Side-chain changes in a minibinder for a retrotransposon gag domain

The starting design is an 84-residue helical minibinder that lays its first helix across the target, with its second and third helices adding contacts on either side. The target is a retrotransposon gag domain-containing protein from the NPAAA clade, possibly one domain of the full protein.

Target sequence: MKLDVPRFDGADLDDWLFRIEAYFDYYGTPPDTRLQIVSFHLEGRAGAWFQWAKRNDLFFNWPSFITAVKHRFDPNVYEDYEGNLSKLT

Starting design: MSEEELLELLLDLIDFVVFARIFKEEDVASEERIRRFARLYRYFRRRFEEFHHHHDDFDEEIEDLIDDEFDKAVKIIRELKRRQ

In silico complex, binder last:
Amino acid sequence: MKLDVPRFDGADLDDWLFRIEAYFDYYGTPPDTRLQIVSFHLEGRAGAWFQWAKRNDLFFNWPSFITAVKHRFDPNVYEDYEGNLSKLT
Amino acid sequence: MSEEELLELLLDLIDFVVFARIFKEEDVASEERIRRFARLYRYFRRRFEEFHHHHDDFDEEIEDLIDDEFDKAVKIIRELKRRQ
Repeated sequence: MKLDVPRFDGADLDDWLFRIEAYFDYYGTPPDTRLQIVSFHLEGRAGAWFQWAKRNDLFFNWPSFITAVKHRFDPNVYEDYEGNLSKLT
Repeated sequence: MSEEELLELLLDLIDFVVFARIFKEEDVASEERIRRFARLYRYFRRRFEEFHHHHDDFDEEIEDLIDDEFDKAVKIIRELKRRQ
């Protein structure tokens, strides 16, 4: 079965994590190449975030990326910060 | 600086703290990495100081949030330097 690489724009984090893990498991993708593949399929806010973090050498392996993406796009954590920040103006 | 720019800057600061914490917890920060964290800290300090310069009013709750993140960042960077 041929699978497309799931795209991620910042929405539906849990669904995307399930799909991207399933994709890499199905193809046996080595951890060293996962970030490169994902970099071509991150869009919108996720794409901008990824480029910033990569530019600053903040990813050192696949698990560190997974930890970081969960912190940035977890709807519960994000909604708390966004709600507080909406008070800035 | 617009409200949207400030929101994005604060989210980037929060991410910086998260990443610094990951490097500390995994004990993987080299001396060069720690120096890069210190440069990022100063970058964020400059950006938020520029915002304050152009705005008279600043919600105290927002000010505290920003200060809390900077406090977290400096503690992490100091601990990483101590491990050197």

Every structure here is computed, and every verdict on binding comes from a prediction, with nothing measured.

Early in helix 1, the binder's Leu6, Leu7, Leu10, Leu11 and Ile14 cover the target's Tyr78, Tyr81, Leu85 and Leu88. Midway, the binder's Asp12 and Asp15 pair with target Arg72. Farther along, its Phe19, Ile22 and Phe23 meet a hydrophobic patch around target Leu58 and Phe60. Helix 2 reaches the target's Asn56, Asp57 and Leu58, while helix 3 reaches its Lys87 and Leu88.

Each step alters the best design so far, called the incumbent, and is judged against it. All changes are to the binder.

Step 1. What happens when phenylalanine 23, in helix 1, is changed to tryptophan?

Result: The change is predicted to be neutral and is not kept. Both rings lie against the target's Leu58 and Phe60, and tryptophan's ring NH adds a hydrogen bond to the Leu58 backbone. Some packing is lost elsewhere, including that of binder Phe37 against the same leucine, which may offset the new bond.

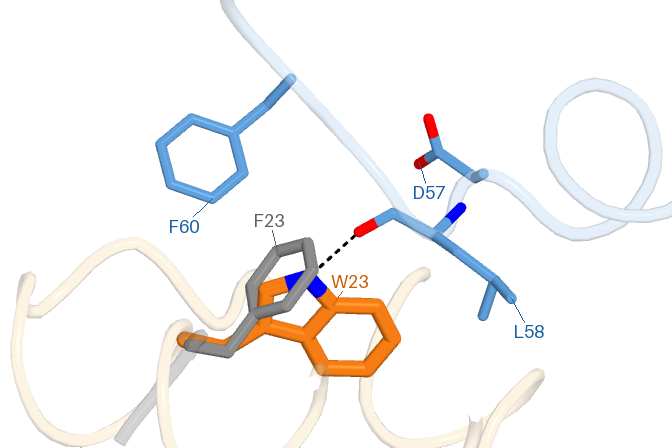
Phenylalanine 23 to tryptophan beside Asp57, Leu58 and Phe60, with the old side chain gray, the new one orange and the target's residues blue. Only one of the repeated predictions is pictured each time, with dashes for its possible hydrogen bonds; the text goes by what most predictions agree on, which may be fewer bonds.

Step 2. How does isoleucine 62 to glutamate, in helix 3, fare?

Result: It performs about as well as the incumbent in silico and is set aside. Glutamate touches the target's Leu88 as isoleucine does. Its methylene groups may supply enough nonpolar surface while the charged tip stays in water.

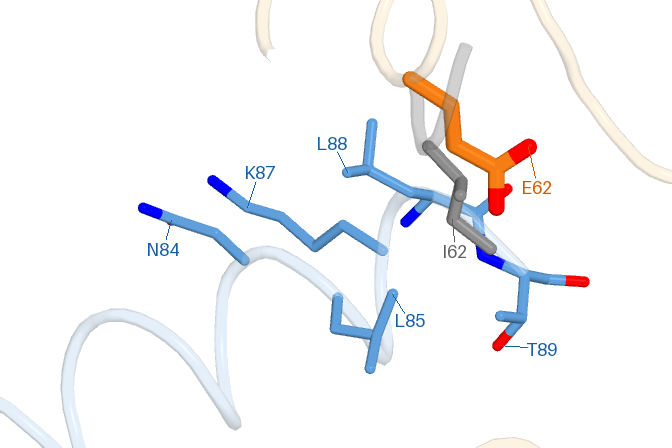
Isoleucine 62 to glutamate near the target's Lys87 and Leu88.

Step 3. What is the effect of leucine 7 to isoleucine, in helix 1?

Result: The predicted effect is neutral, so Leu7 stays. Either isomer rests against the target's Leu85, suggesting that this contact does not depend on where the side chain branches.

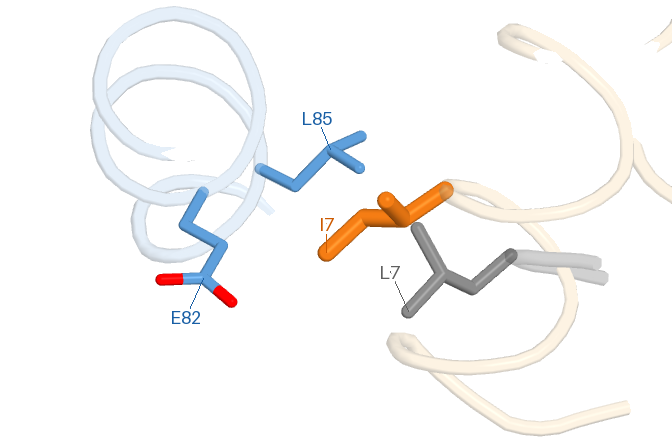
Leucine 7 to isoleucine with the target's Glu82 and Leu85.

Step 4. What follows from glutamate 3 to aspartate in helix 1, together with leucine 65 to isoleucine in helix 3?

Result: The pair is predicted to make little difference and is dropped. Position 3 only grazes the target's last residues with either acid. Ile65 settles against target Tyr81, where leucine merely brushes Asn84, but binder Ile62 loses target Leu88, so the contacts may simply trade off.

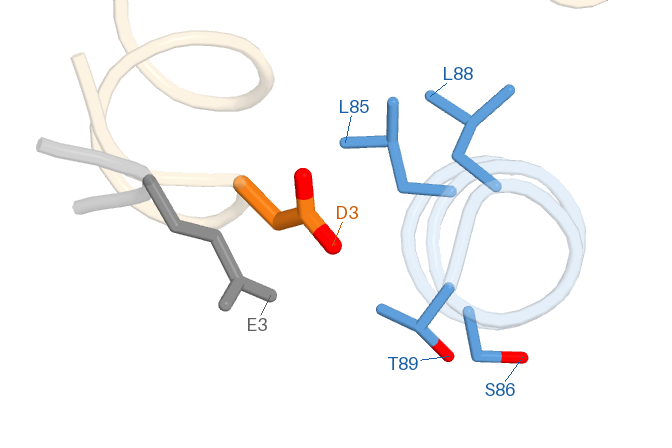
Glutamate 3 to aspartate near the target's Leu85, Ser86, Leu88 and Thr89.

Step 5. How does leucine 6 to valine, in helix 1, compare?

Result: In silico it is level with the incumbent, which stays. The shorter valine still reaches the target's Leu88, and the binder's Phe58 now touches that residue too. A smaller hydrophobic group appears sufficient here.

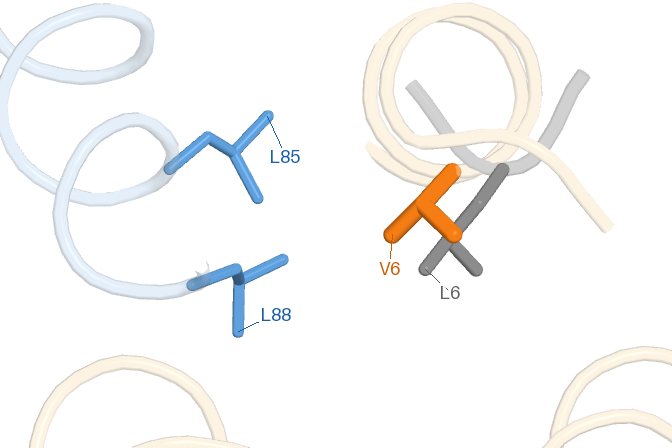
Leucine 6 to valine beside the target's Leu85 and Leu88.

Step 6. What comes of aspartate 15 to tyrosine in helix 1, with phenylalanine 37 to leucine in helix 2?

Result: The variant underperforms by a wide margin in silico and is discarded. It cannot be placed reliably on the target, so only the old contacts are informative. Asp15 hydrogen-bonds to target Trp49, lies against Trp52 and forms a salt bridge with Arg72, a role that suits a small acid far more than a bulky, uncharged ring. Phe37, however, touches target Leu58 and may also support the binder's fold, so either change could be responsible.

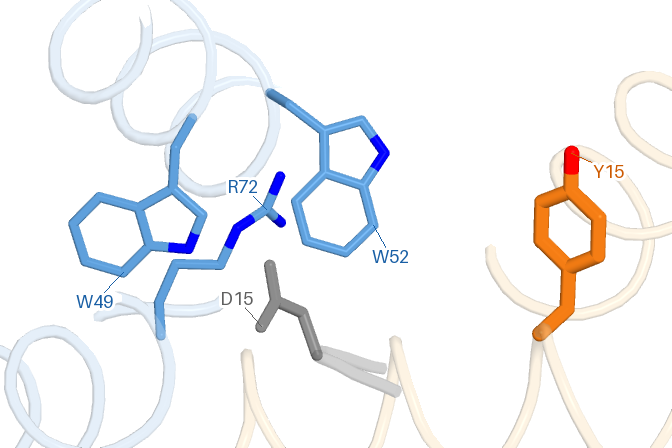
Aspartate 15 to tyrosine, laid onto the earlier design's pose, with the target's Trp49, Trp52 and Arg72.

Step 7. What does leucine 10 to valine do in helix 1?

Result: It is predicted to be neutral and is not carried forward. Leucine sits against the target's Leu85, whereas valine scarcely reaches it. That contact seems to contribute little, although a new one between binder Ile22 and target Ser64 could compensate.

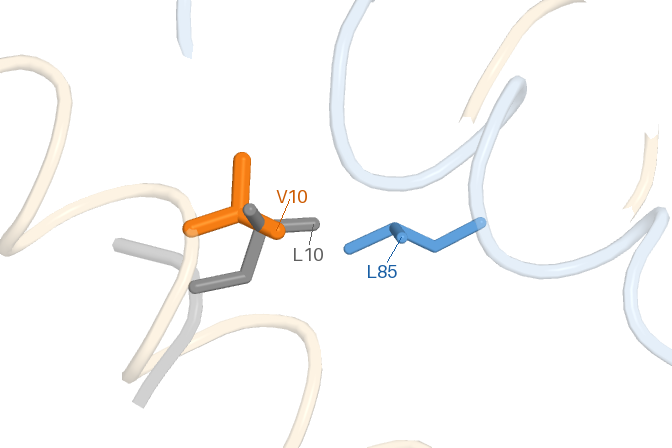
Leucine 10 to valine next to the target's Leu85.

Step 8. How does the design respond to isoleucine 14 to serine, in helix 1?

Result: The variant outperforms the incumbent in silico and replaces it. Isoleucine offers only nonpolar contact with the target's Tyr81. Serine stays against that residue and hydrogen-bonds to both it and target His71. Histidine and tyrosine have polar groups on their rings, and a small hydroxyl probably satisfies them in a way that a hydrocarbon cannot.

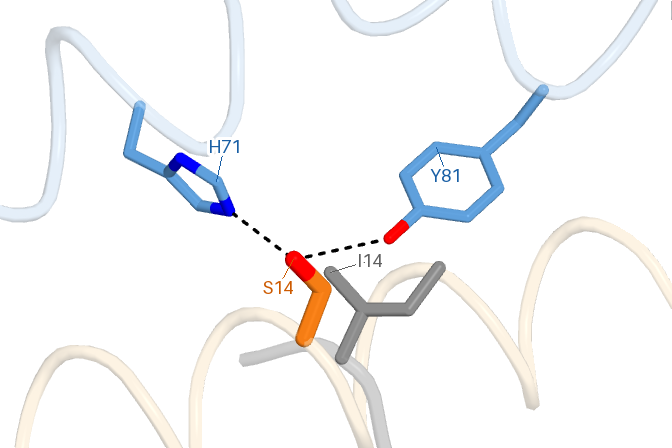
Isoleucine 14 to serine with the target's His71 and Tyr81.

Step 9. What happens with serine 14 to tyrosine in helix 1, plus leucine 65 to histidine in helix 3?

Result: The combination is predicted to be deleterious and is not kept. Tyr14 leans on the target's His71 and Tyr81 but makes neither of serine's hydrogen bonds, perhaps because its hydroxyl sits too far out. His65 has no consistent partner, whereas Leu65 in this incumbent touches target Tyr81 and Asn84. This step alone cannot separate the two losses.

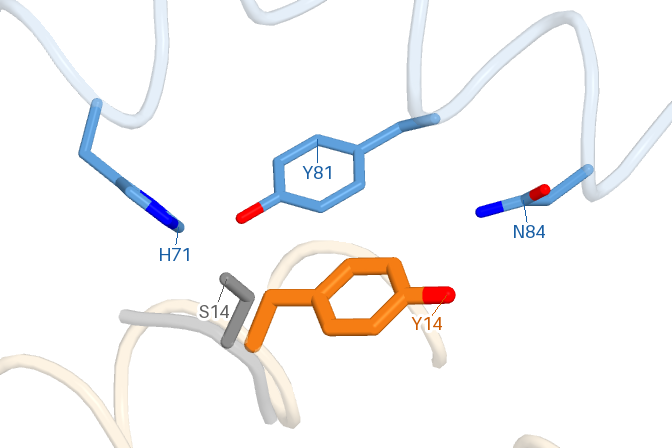
Serine 14 to tyrosine near the target's His71, Tyr81 and Asn84.

Step 10. How do glutamate 8 to lysine in helix 1 and phenylalanine 37 to arginine in helix 2 fare together?

Result: They are predicted to be strongly deleterious, and the incumbent stands. No dependable binding pose emerges. Glu8 forms salt bridges with the target's Arg45 and Arg72, which would be expected to repel a lysine. Arg37 meanwhile puts a charge where a hydrophobic ring meets target Leu58. Both are plausible causes, and since step 6 also replaces Phe37, that residue may matter in both outcomes.

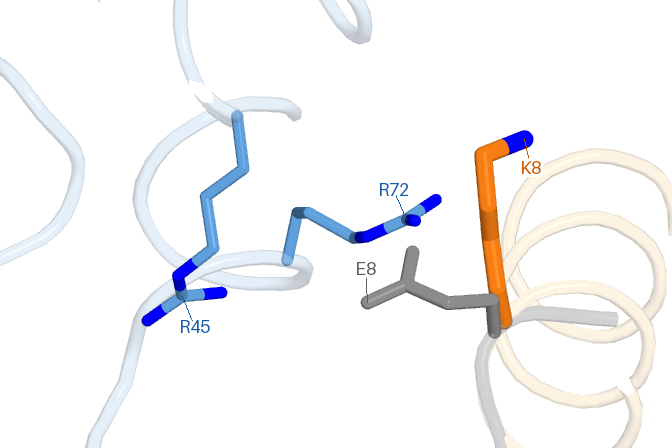
Glutamate 8 to lysine with the target's Arg45 and Arg72.

Step 11. What does leucine 65 to histidine do by itself?

Result: The prediction is neutral, and Leu65 remains. Histidine gives up the target's Asn84 but stays against Tyr81 and hydrogen-bonds to it. Since His65 is tolerated alone, the decline in step 9 probably comes from Tyr14, or from the two in combination.

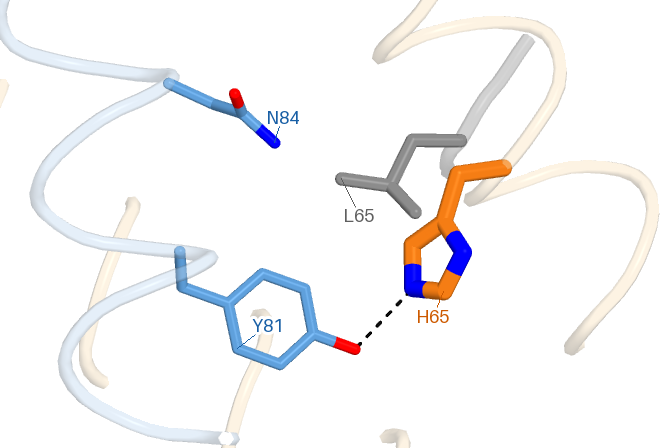
Leucine 65 to histidine beside the target's Tyr81 and Asn84.

Step 12. What is the outcome of leucine 7 to asparagine with leucine 11 to isoleucine, both in helix 1?

Result: This variant underperforms in silico and is dropped. In the incumbent, Leu7 nestles among the target's Tyr78, Tyr81, Glu82 and Leu85, while polar Asn7 retains only Leu85. Ile11 keeps leucine's partners, target Arg72, Tyr78 and Tyr81. Salt bridges also disappear, from binder Glu8 to target Arg45 and Arg72 and from binder Arg36 to target Asp57. The contacts point toward position 7, though neither change is tested alone.

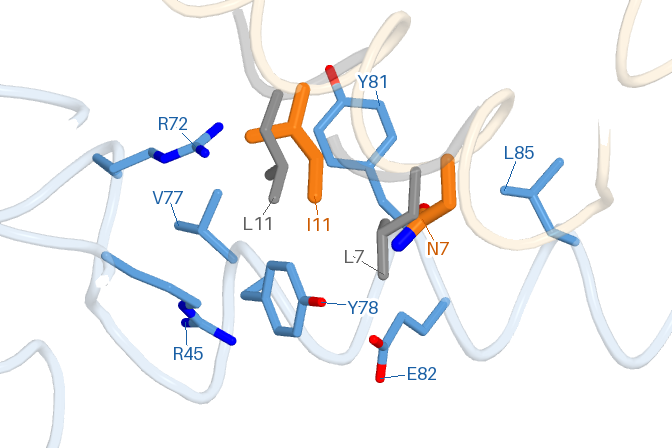
Leucine 7 to asparagine and leucine 11 to isoleucine near the target's Arg72, Tyr78, Tyr81, Glu82 and Leu85.

Step 13. How does isoleucine 62 to valine, in helix 3, compare?

Result: Predicted binding is essentially unchanged, and Ile62 stays. Valine, one carbon smaller, loses the target's Asn84 but holds Leu85 and Leu88. Taken with the glutamate of step 2, this suggests an undemanding position.

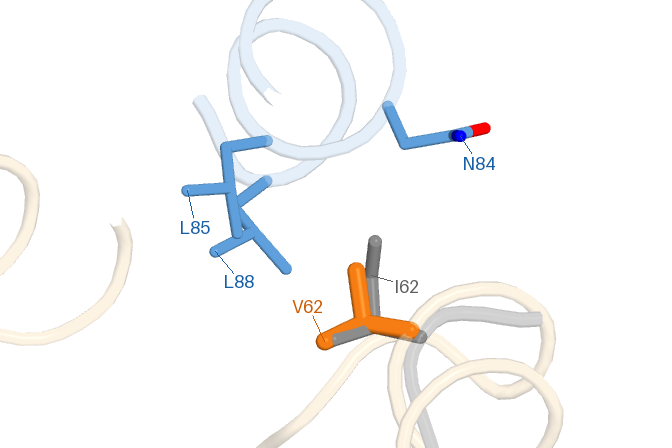
Isoleucine 62 to valine with the target's Asn84, Leu85 and Leu88.

Step 14. What does phenylalanine 23 to tryptophan do in the present incumbent?

Result: The change is predicted to be beneficial and is carried forward. As in step 1, tryptophan covers the target's Leu58 and Phe60 and hydrogen-bonds to the Leu58 backbone. This time binder Asp12 and Phe16 also close against target Trp52, and Asp15 against Leu58, while a few other contacts lapse. The background differs from step 1 only by Ser14, which may let helix 1 settle so that the larger ring pays off.

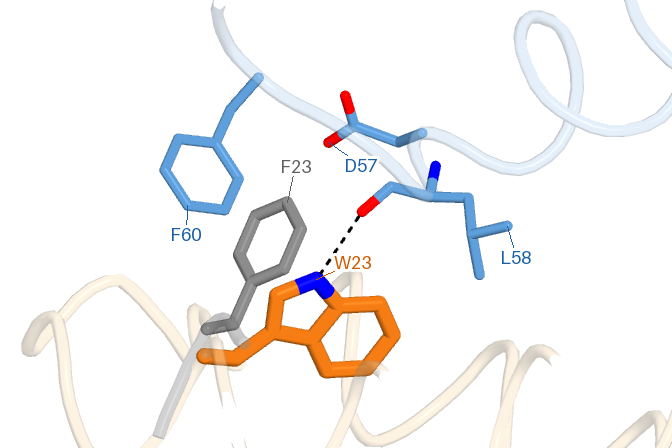
Phenylalanine 23 to tryptophan beside the target's Asp57, Leu58 and Phe60.

Step 15. What follows from serine 14 to alanine in helix 1, with glutamate 61 to aspartate in helix 3?

Result: Together they underperform in silico, so neither is kept. Lacking a hydroxyl, alanine loses the hydrogen bond to the target's His71 and hardly reaches Tyr81. Asp61 preserves the salt bridge to target Lys87. The missing hydroxyl is the likelier cause, consistent with steps 8 and 9, but the shorter acid cannot be excluded.

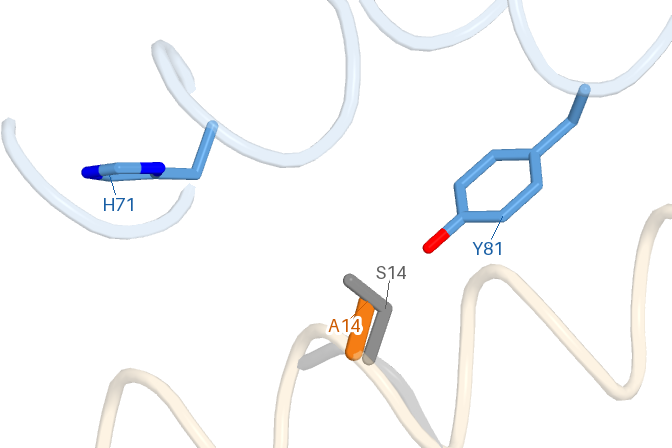
Serine 14 to alanine near the target's His71 and Tyr81.

Step 16. How do leucine 10 to phenylalanine and leucine 11 to lysine, neighbors in helix 1, fare together?

Result: The pair outperforms in silico, giving a new incumbent. Leu10 touches the target's Tyr81 and Leu85, while Phe10 meets the aromatic Tyr78 and Tyr81. Lys11 gives up target Tyr81, keeps its long chain against Arg72 and Tyr78, and gains a salt bridge to Glu82, although it comes near the like-charged Arg45. Ring packing and the new charge pair could each help, and the credit cannot be divided.

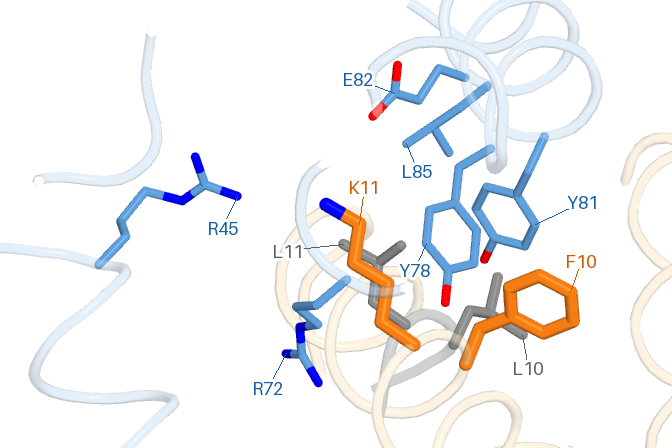
Leucine 10 to phenylalanine and leucine 11 to lysine with the target's Arg45, Arg72, Tyr78, Tyr81, Glu82 and Leu85.

Step 17. What is the effect of arginine 33 to lysine, in helix 2?

Result: The swap is predicted to be deleterious, and Arg33 is retained. Lysine keeps the salt bridge and backbone hydrogen bond to the target's Asp57 but loses arginine's packing against Asp57 and Phe60. The distant bridge from binder Lys11 to target Glu82 also goes. Charge alone seems insufficient, and arginine's broad, flat tip may help seat the binder.

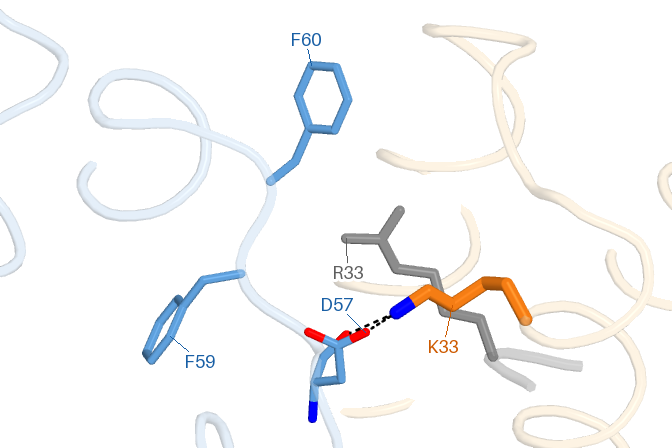
Arginine 33 to lysine near the target's Asp57, Phe59 and Phe60.

Step 18. What happens when aspartate 12, in helix 1, is changed to threonine?

Result: The variant underperforms sharply in silico and is discarded. Threonine still touches the target's Trp52 but has no charge to pair with Arg72. New backbone hydrogen bonds from binder Leu6 and Leu7 to target Tyr81 do not make up the loss. As this is a lone change, it is good evidence that the salt bridge matters to predicted binding.

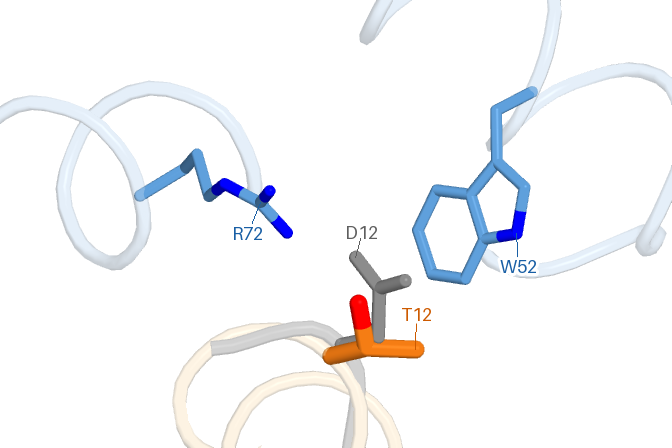
Aspartate 12 to threonine with the target's Trp52 and Arg72.

Step 19. What does alanine 38 to glutamate do in helix 2?

Result: It is predicted to be neutral and is not adopted. Neither side chain makes lasting contact with the target, so the added charge probably has nothing there to attract or repel.

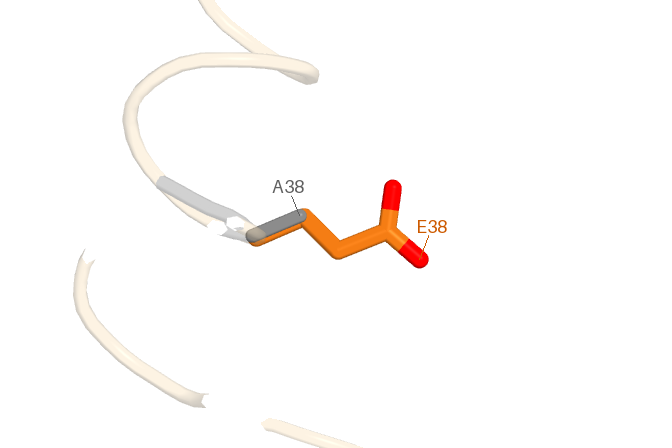
Alanine 38 to glutamate, with no target residue close enough to be drawn.

The best design overall comes from step 16 and carries four changes: isoleucine 14 to serine, phenylalanine 23 to tryptophan, leucine 10 to phenylalanine and leucine 11 to lysine. It far outperforms the starting design in silico, and its interface is predicted with confidence.

Final design: MSEEELLELFKDLSDFVVFARIWKEEDVASEERIRRFARLYRYFRRRFEEFHHHHDDFDEEIEDLIDDEFDKAVKIIRELKRRQ

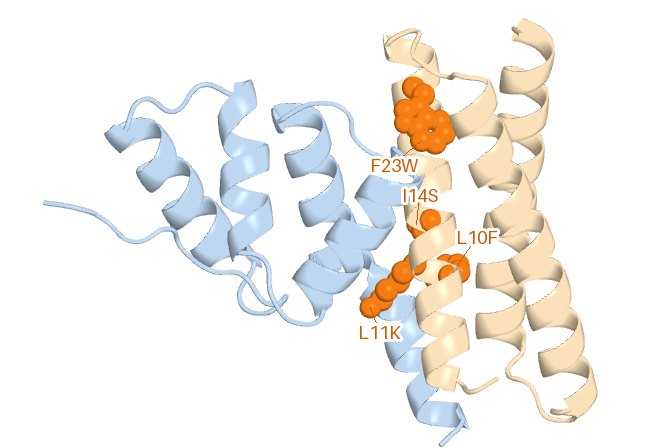
The whole final complex, with the target pale blue, the binder pale orange and the side chains that differ from the start as orange spheres.

Against this target, the predictions favor a helix with acids at its center and aromatic rings on either side. Binder Asp12, Asp15 and Glu8 all pair with target Arg72, and the evidence is clearest for Asp12. Nearby, position 14 does best with a small hydroxyl that can hydrogen-bond to target His71.

On one side, the target's Leu58 and Phe60 are well served by binder Phe19 and, with Ser14 present, by Trp23 and its bond to the target's backbone. Arginine is preferred to lysine at position 33, facing target Asp57. On the other side, the predictions favor a hydrophobic residue at position 7 and the pairing of Phe10 with Lys11, against the target's Tyr78, Tyr81, Glu82 and Leu85. Binder positions 3, 6, 38, 62 and 65 tolerate the replacements tried, with no predicted gain.

The predictions argue against removing the acid at position 12 or the serine at position 14. Less certainly, because these changes come only in pairs, they also discourage a bulky ring at 15, a positive charge at 8, a small polar residue at 7 and the loss of Phe37.